# Mutating a minibinder against a Spiroplasma SRPBCC domain-containing protein

The target is an SRPBCC domain-containing protein from Spiroplasma.

Target sequence: MNNYEINLEINIKAPIELVWEEIINFHEYGVWNPVYSFIKGKFDEHSKLKIVLKNNMKLKAKILEINELNNFSWLMTIGPKFLFNSIHNFELVKLDNENCKFIQNEKFAGLGVKRFWKKMKLQTEQGYDYMNMALKYLCENKFKQKK

Starting binder sequence: MSSERISDLSPKERKELLKWLKKISKLAKKNSSAVEFLLEMLYYVMLGLVKSSKDGSVSKEIIKELKKAYEDAKKNPEGWEKFIDALIKILES

Backbone model:
């Protein structure tokens, strides 16, 4: 298989249910998420999403699967699918009642990926790392306020 | 000379790429940061497609034009639209 893949993870000191509710709340992404400015679409399998990044790049995505309190994934494209596409999986792993791990995996394909990988990987990983830290901050603060 | 002979793209893929390039040409004037990613990705994709073409002498001239358009686009936001227009011409020729 190809080697165009990104994997990042972060531990979050909050219940998995609290974190799940934040990652599926597309309406609020623009408030906290450093990568996504706007996501329009329903959180349903096969829903088509319109995504605007903080750098104003416009993307299309289609939700592939949803496993509640576990993961969801989408297929994202830039231009025609043969040019640039990826499958992005957002996963939670319960560690205990007040701790979970958030995992982002993205597998890329297309002519644009093959020829541009080194630079795009670095920039994308940096953005997802900031997203992980922002989600951690959001969820841990909400959890502290509930206690 | 058919534009199909200067790239590895199927007729359907060529039409899809052309349609998208025409759409984003209209958008390039509004946002320079997103443009840098697309500009560099498209440059290297097109460079590869042209290099795989069967007509070597045409490929050399097209590569020269492509490199010039890319370098001009890096210097000036107005160059982005001209770069996309150059890509469209290459795909239509």
């Amino acid at each position: 298989m190809n080697n165009y893949e990104i994997n990042l993870e972060i531990n979050i000191k909050a219940p998995i249910e609290l974190v799940w509710e934040e990652i599926i709340n597309f309406h609020e992404y623009g408030v906290w998420n450093p990568v996504y400015s706007f996501i329009k679409g329903k959180f349903d399998e096969h829903s088509k999403l319109k995504i605007v990044l903080k750098n104003n790049m416009k993307l299309k995505a289609k939700i592939l699967e949803i496993n509640e309190l576990n993961n969801f994934s989408w297929l994202m494209t830039i231009g025609p699918k043969f040019l640039f596409n990826s499958i992005h999986n957002f996963e939670l792993v319960k560690l205990d009642n007040e701790n979970c791990k958030f995992i982002q995996n993205e597998k890329f394909a297309g002519l644009g990926v093959k020829r541009f990988w080194k630079k795009m990987k670095l920039q994308t990983e940096q953005g997802y790392d900031y997203m992980n830290m922002a989600l951690k901050y959001l969820c841990e603060n909400k959890f502290k306020q509930k206690k | 000379m058919s534009s199909e002979r200067i790239s590895d793209l199927s007729p359907k893929e060529r039409k899809e790429l052309l349609k998208w390039l025409k759409k984003i040409s209209k958008l390039a004037k509004k946002n320079s940061s997103a443009v840098e990613f697309l500009l560099e990705m498209l440059y290297y994709v097109m460079l590869g497609l042209v290099k795989s073409s069967k007509d070597g002498s045409v490929s050399k001239e097209i590569i020269k034009e492509l490199k010039k358009a890319y370098e001009d686009a890096k210097k000036n936001p107005e160059g982005w639209e001209k770069f996309i227009d150059a890509l469209i011409k290459i795909l239509e020729s």

All structures and binding effects described here are predicted by computation, and none has been measured.

## L17->E

Our read on L17->E is a large predicted loss in affinity relative to the parent, meaning the best design so far, here the starting binder. L17, in binder helix 1, only grazes target P80, F82 and L83, yet with glutamate there the binder has no reliable placement on the target. A likely reason is that a charge is costly to shield from water beside such nonpolar residues. The leucine may also support the binder's own fold, and it stays.

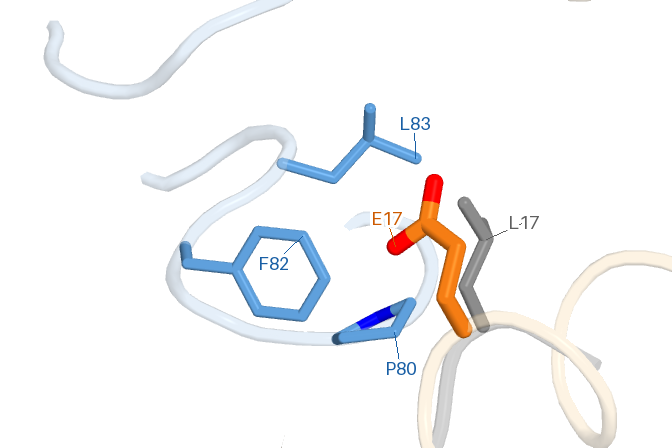
L17->E, with the variant laid onto the parent's pose, showing the old side chain in gray, the new one in orange and target P80, F82 and L83 in blue. These views use one predicted model apiece and draw its polar contacts as dashes; only those that persist from model to model count as bonds in the text.

## L38->F

Swap in L38->F and the binder is predicted to end up weaker. From helix 2, the leucine rests against target M57, whereas phenylalanine reaches target I78, P80 and L83. Binder E16 gains target F82, but binder W20 loses target L83. The larger ring may be competing for a surface that W20 already covers, so new contacts need not mean a better fit. The parent is retained.

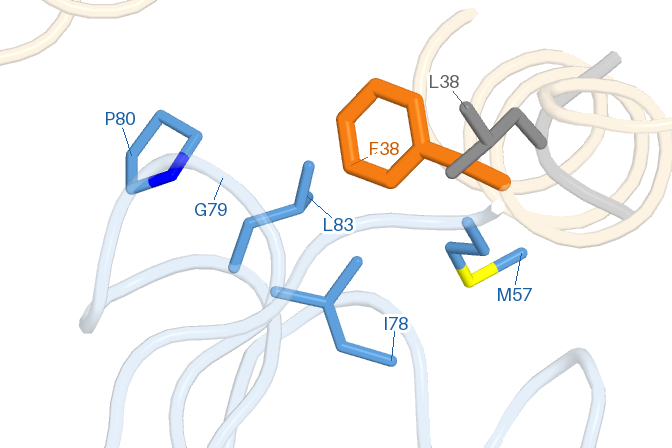
L38->F with target M57, I78, G79, P80 and L83.

## F37->W

Versus the parent, the F37->W candidate is predicted to be the stronger binder. In helix 2, F37 lies against target M57, F84, F116 and M120. Tryptophan trades F116 for target I78 and keeps the rest, while binder L38 loses target M57. The broader indole ring plausibly fills this hydrophobic patch more fully. This candidate becomes the parent.

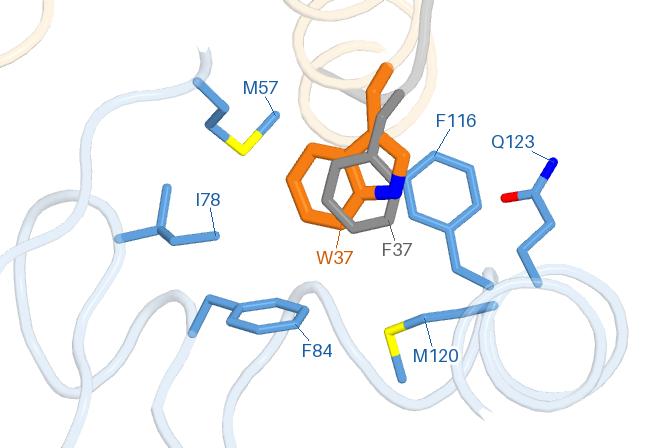
F37->W with target M57, I78, F84, F116, M120 and Q123.

## A34->R

With A34->R, the binder's modelled hold on the target loosens. The small helix 2 alanine touches target M57, while arginine meets target N56 and brings its positive charge near target K58. Repulsion is a reasonable explanation, perhaps along with the added bulk. Gains elsewhere, including a hydrogen bond from binder W37 to target Q123, do not make up the difference, and A34 stays.

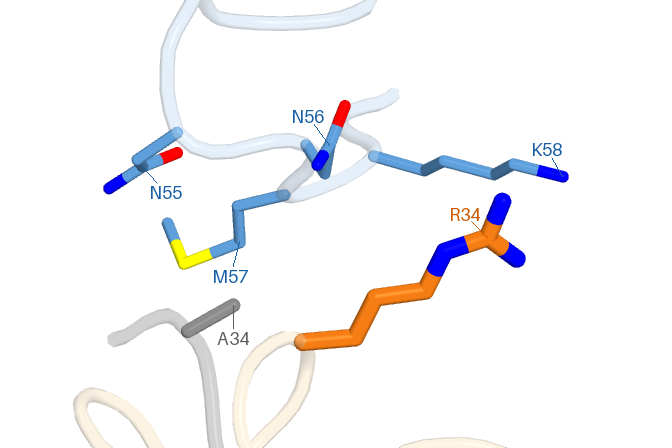
A34->R with target N55, N56, M57 and K58.

## W20->A

For W20->A, predicted binding deteriorates sharply relative to the parent. W20 extends from helix 1 across target I78, G79, P80 and L83, and the alanine candidate yields no trustworthy bound structure. Glycine and proline offer a surface well suited to a flat aromatic ring, and a methyl group probably cannot span it. The mutation is dropped.

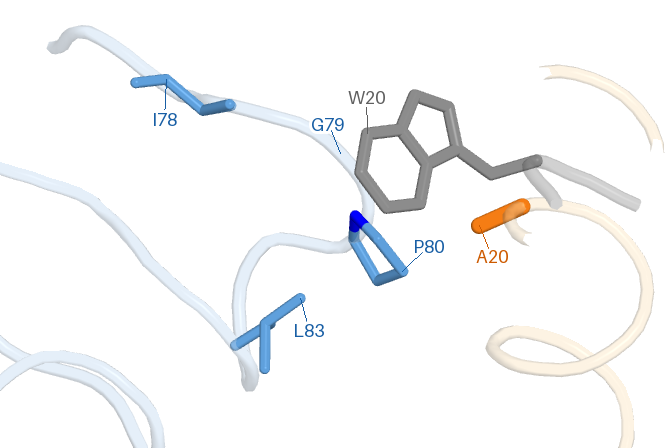
W20->A with target I78, G79, P80 and L83.

## L9->W

The prediction for L9->W reads as a large loss in affinity. This binder loop position touches target F82 with either side chain. The candidate even adds contacts, including a salt bridge from binder E4 to target K114, so the contacts do not explain the loss. The parent keeps L9.

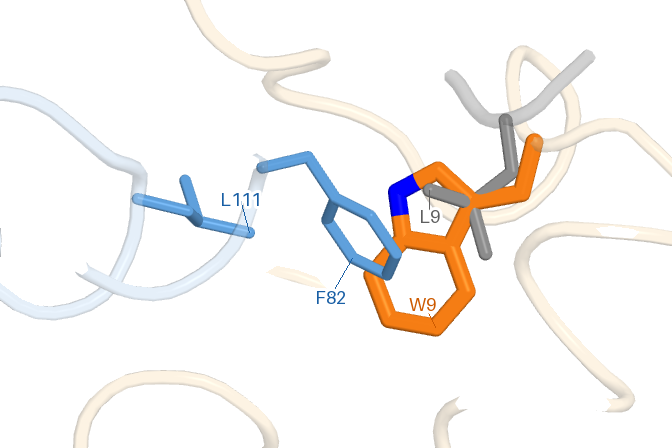
L9->W with target F82 and L111.

## W20->G and N31->S

Swap in W20->G and N31->S, and the computed result is a far weaker binder. In the parent, W20 covers target I78, G79, P80 and L83, and the binder's loop residue N31 touches target N56. Afterward, the binding position is uncertain. Glycine removes the ring and tends to destabilize helices, so the result fits what W20->A shows, though the share due to N31->S is unknown. Neither mutation is kept.

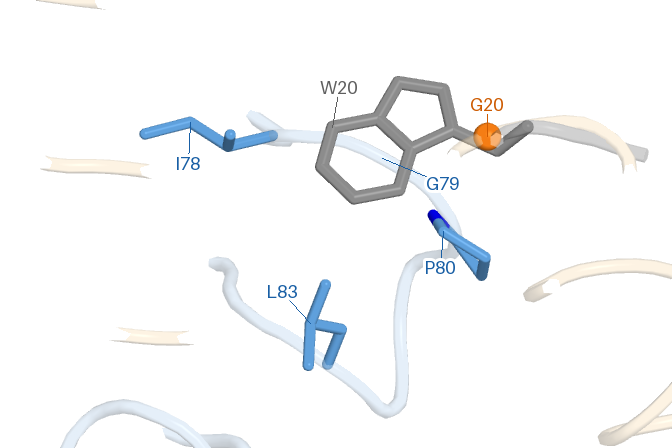
W20->G, with the variant laid onto the parent's pose, beside target I78, G79, P80 and L83.

## L42->I and V45->T

Versus the parent, the candidate with L42->I and V45->T is expected to bind about equally well. Both positions lie in helix 2. Position 42 gives up a glancing contact with target L83, and T45 keeps target L111 while also losing L83. Threonine resembles valine in shape, which may soften the change.

Elsewhere, binder E4 gains salt bridges to target K114 and R115, and binder W37 a hydrogen bond to target Q123. Binder L9 and A34 lose target F82 and M57, respectively. These gains and losses may cancel, and the parent stands.

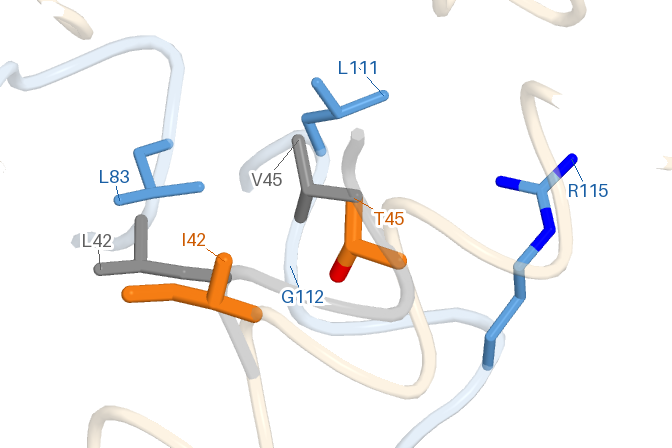
V45->T and L42->I with target L83, L111, G112 and R115.

## L9->H and L42->F

With L9->H and L42->F, the predicted hold loosens greatly. The parent's L9 meets target F82 and its L42 brushes target L83, but the candidate cannot be placed with confidence. Histidine is more polar than leucine and phenylalanine is bulkier, so either could disturb local packing. Their effects cannot be separated, and both are discarded.

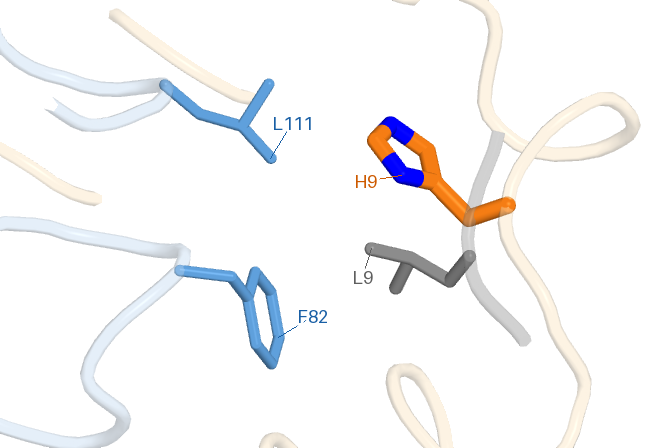
L9->H with target F82 and L111.

## Y44->D and A86->L

For Y44->D with A86->L, predicted binding improves on the parent. Y44, in helix 2, lies against target R115 and F116, and aspartate retains only R115. A negative charge may suit this region, where target K114, R115 and K119 are all positive, although D44 shows no salt bridge in this candidate.

Binder position 86, in helix 4, has no consistent target contact before or after. Any benefit there would presumably be indirect, through the binder's own packing. Neither mutation can be credited alone, and both go forward.

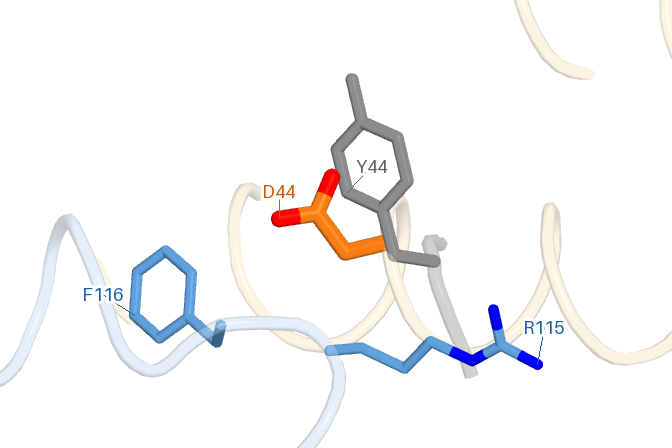
Y44->D with target R115 and F116.

## W20->F, L38->I and E40->D

Our read on W20->F, L38->I and E40->D together is a predicted gain in affinity. In the current parent, W20 touches target G79, P80 and L83. Phenylalanine keeps these and adds target I78. Set beside the alanine and glycine results, this suggests that the site favors a ring but does not require tryptophan.

In helix 2, I38 keeps target M57 and also reaches I78, without moving onto target P80 and L83 as phenylalanine does from that position. Binder D40 stays against target F116 but loses the glutamate's salt bridge to target K119. Binder W37 picks up target M120 and binder M41 picks up target F84, while some contacts from binder L9, S33 and A34 disappear. Better hydrophobic packing may outweigh the losses, but no single mutation is isolated. All three enter the new parent.

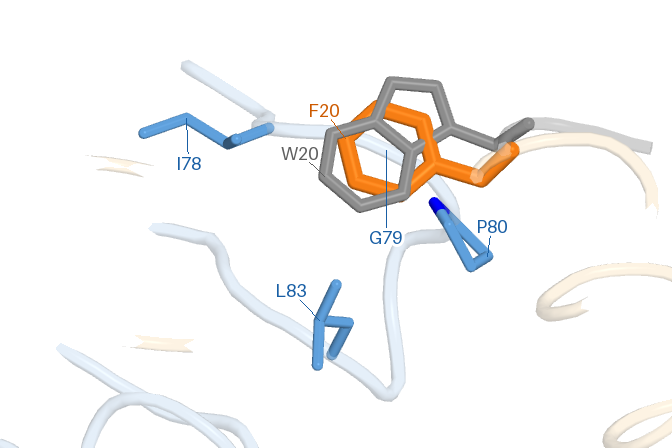
W20->F with target I78, G79, P80 and L83.

## E4->P, S33->L and V45->N

Swap in E4->P, S33->L and V45->N, and the binder is predicted to end up much weaker. From the binder's opening loop, E4 forms salt bridges with target K114 and R115 and a backbone hydrogen bond to R115. Proline, which has neither a charge nor a backbone NH, simply rests on target G110. In helix 2, L33 only skims target N55 and M57, much as serine skims N55, and the polar N45 keeps target L111 but loses R115.

The whole binder shifts, gaining contact around target F82 while its F20 leaves target I78 and its I38 leaves target M57. Lost charge pairing and poorer packing could both contribute. The parent is unchanged.

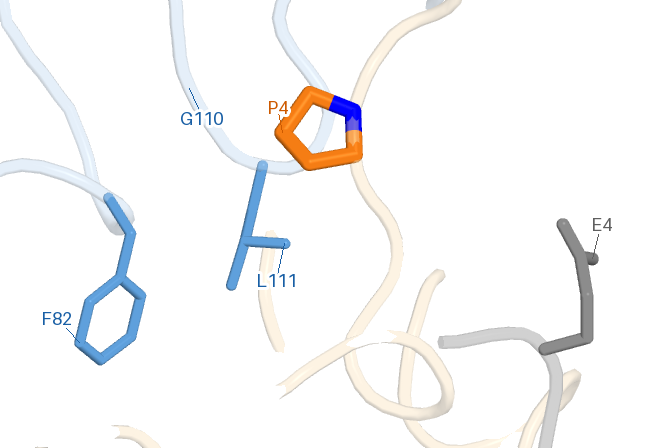
E4->P, with the parent laid onto the new pose, beside target F82, G110 and L111.

## E16->Y, N31->L and L42->F

Versus the parent, the candidate with E16->Y, N31->L and L42->F is computed to be far weaker. In the parent, E16 in helix 1 lies on target P80, loop residue N31 grazes target N56, and L42 rests on target L83. The candidate has no dependable bound arrangement. L42->F also appears with L9->H in a similar outcome, which makes the ring a suspect without proving it responsible. None of these mutations is retained.

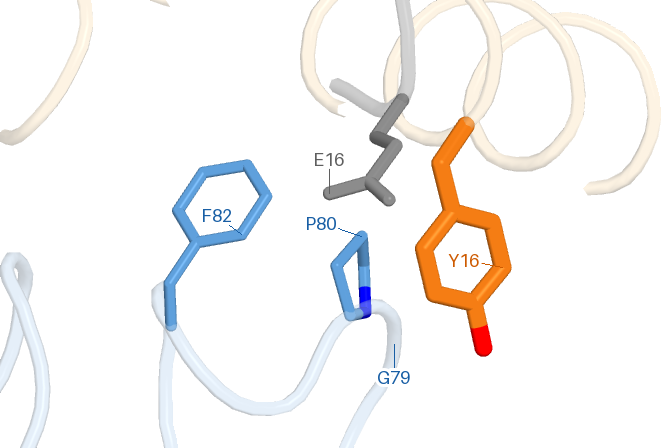
E16->Y with target G79, P80 and F82.

## E13->D, E16->D and M41->R

With E13->D, E16->D and M41->R, the modelled grip loosens severely. The shortened helix 1 acids still touch target F82 and P80, respectively. The larger change is in helix 2, where M41 nestles among target L83, F84, G112 and F116, and arginine keeps only F116. Binder W37 and D40 also lose target F116, and binder D44 loses target R115. A charge in this nonpolar pocket is the likeliest cause, though the aspartates may contribute. The parent stays.

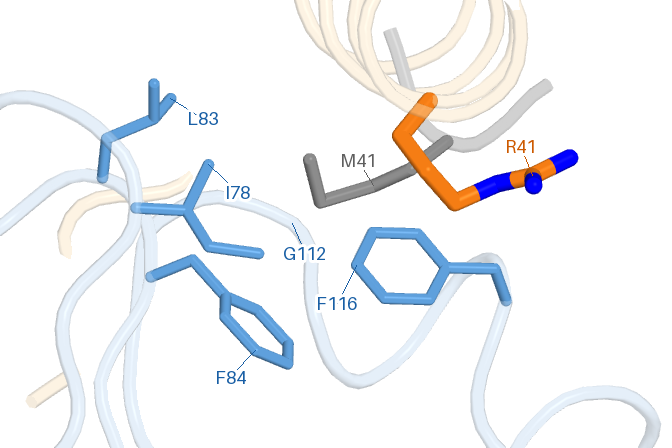
M41->R with target I78, L83, F84, G112 and F116.

## L42->M

For L42->M, predicted binding remains about the same as the parent's. Methionine touches target L83 as leucine does, and binder L17 also settles against L83. This helix 2 position appears to accept another flexible, nonpolar side chain of similar size. With no clear gain, L42 is kept.

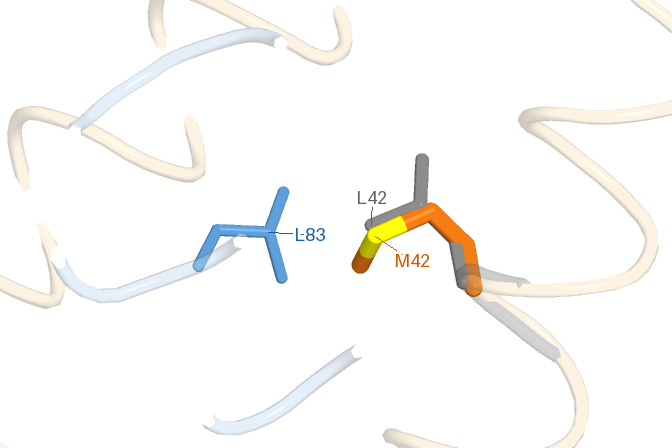
L42->M with target L83.

## A34->M, W37->F and M41->L

The prediction for A34->M, W37->F and M41->L, all in helix 2, is a large loss in affinity. Position 34 moves from target N56 to M57. F37 touches the same residues as the tryptophan, although the earlier single mutation favors the larger ring. L41 keeps target F84 and G112 but loses L83 and F116, perhaps because branched leucine lacks methionine's reach. Binder E4 also loses its salt bridges, and binder F20 loses target I78. The cost may be shared among the mutations, and all are dropped.

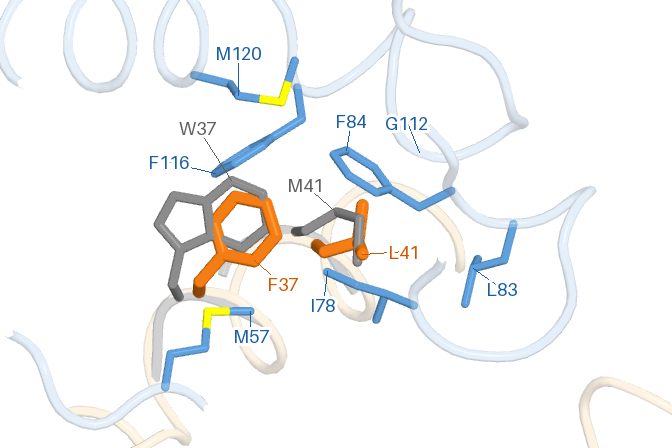
W37->F and M41->L with target M57, I78, L83, F84, G112, F116 and M120.

## S33->Q and A34->P

Swap in S33->Q and A34->P, and the binder is expected to end up weaker. In the parent, S33 brushes target N55 and A34 rests on target N56. Neither replacement keeps a consistent contact, and binder E4 loses its salt bridges to target K114 and R115. Proline may alter the backbone early in helix 2, but its effect is not separated from the glutamine's. The parent is retained.

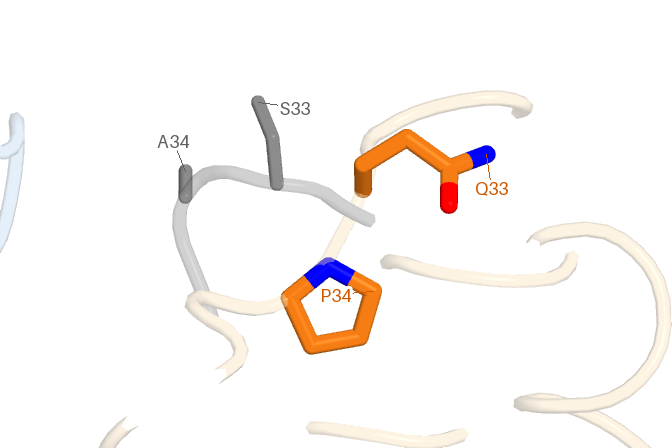
A34->P and S33->Q, with the parent laid onto the new pose and no target residue near enough to draw.

## S3->D, E13->D and L49->V

Versus the parent, the candidate with S3->D, E13->D and L49->V is predicted to bind far more weakly. Binder loop residue S3 grazes target L111, and L49 in helix 2 sits against it. Both replacements lose that contact, while D13 in helix 1 still meets target F82. Binder E4 loses its salt bridges and binder A34 leaves target N56, and new contacts from binder L9 and V45 do not compensate. Loosening around target L111, K114 and R115 is a plausible cause. These mutations are not carried forward.

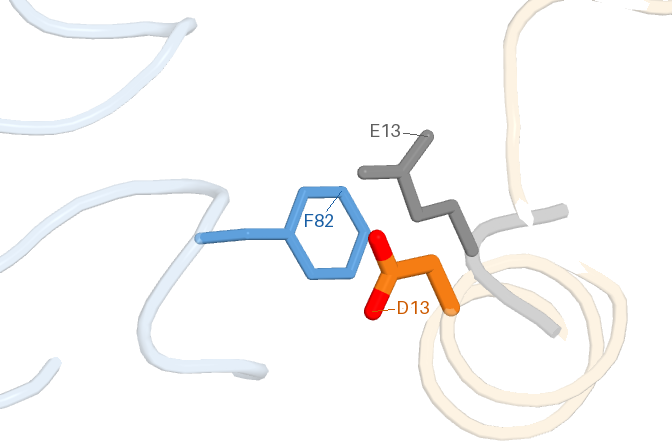
E13->D with target F82.

## The final design and what the target favors

The best design carries W20->F, F37->W, L38->I, E40->D, Y44->D and A86->L. It is predicted to bind far better than the starting binder, and its interface is modelled with confidence.

Final binder sequence: MSSERISDLSPKERKELLKFLKKISKLAKKNSSAVEWILDMLYDVMLGLVKSSKDGSVSKEIIKELKKAYEDAKKNPEGWEKFIDLLIKILES

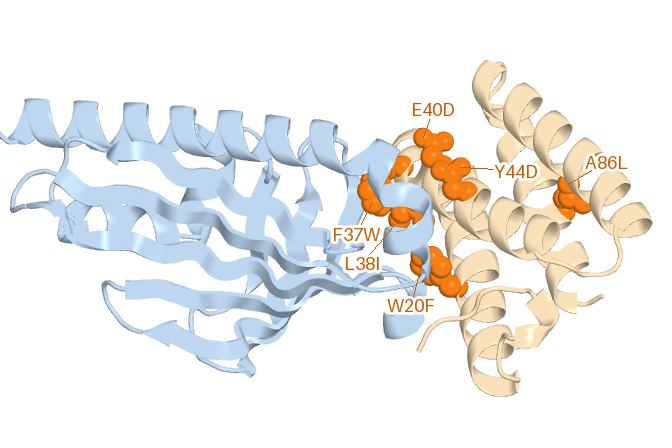
The whole final complex, with the target in pale blue, the binder in pale orange and side chains that differ from the start as orange spheres.

The predictions favor a closely fitted hydrophobic center. Binder position 20 does best with an aromatic ring over target I78, G79, P80 and L83, and position 37 with tryptophan against target M57, I78, F84, F116 and M120. Combined mutations, which are weaker evidence, support isoleucine at binder position 38, methionine at 41, and nonpolar V45 and L49 against target L111. Binder position 42 accepts leucine or methionine.

Around that center, the predictions favor acidic residues facing the target's positive helix. In the final model, binder E4 pairs with target K114 and R115, and binder D44 with target K119.

Single mutations argue against a negative charge at binder position 17, a tiny side chain at 20, arginine at 34, and bulky rings at 9 or 38. Combinations add tentative warnings against proline at 4 or 34, arginine at 41 and phenylalanine at 42. Overall, the predictions favor matching each side chain to the space and charge around it over simply adding bulk or contacts.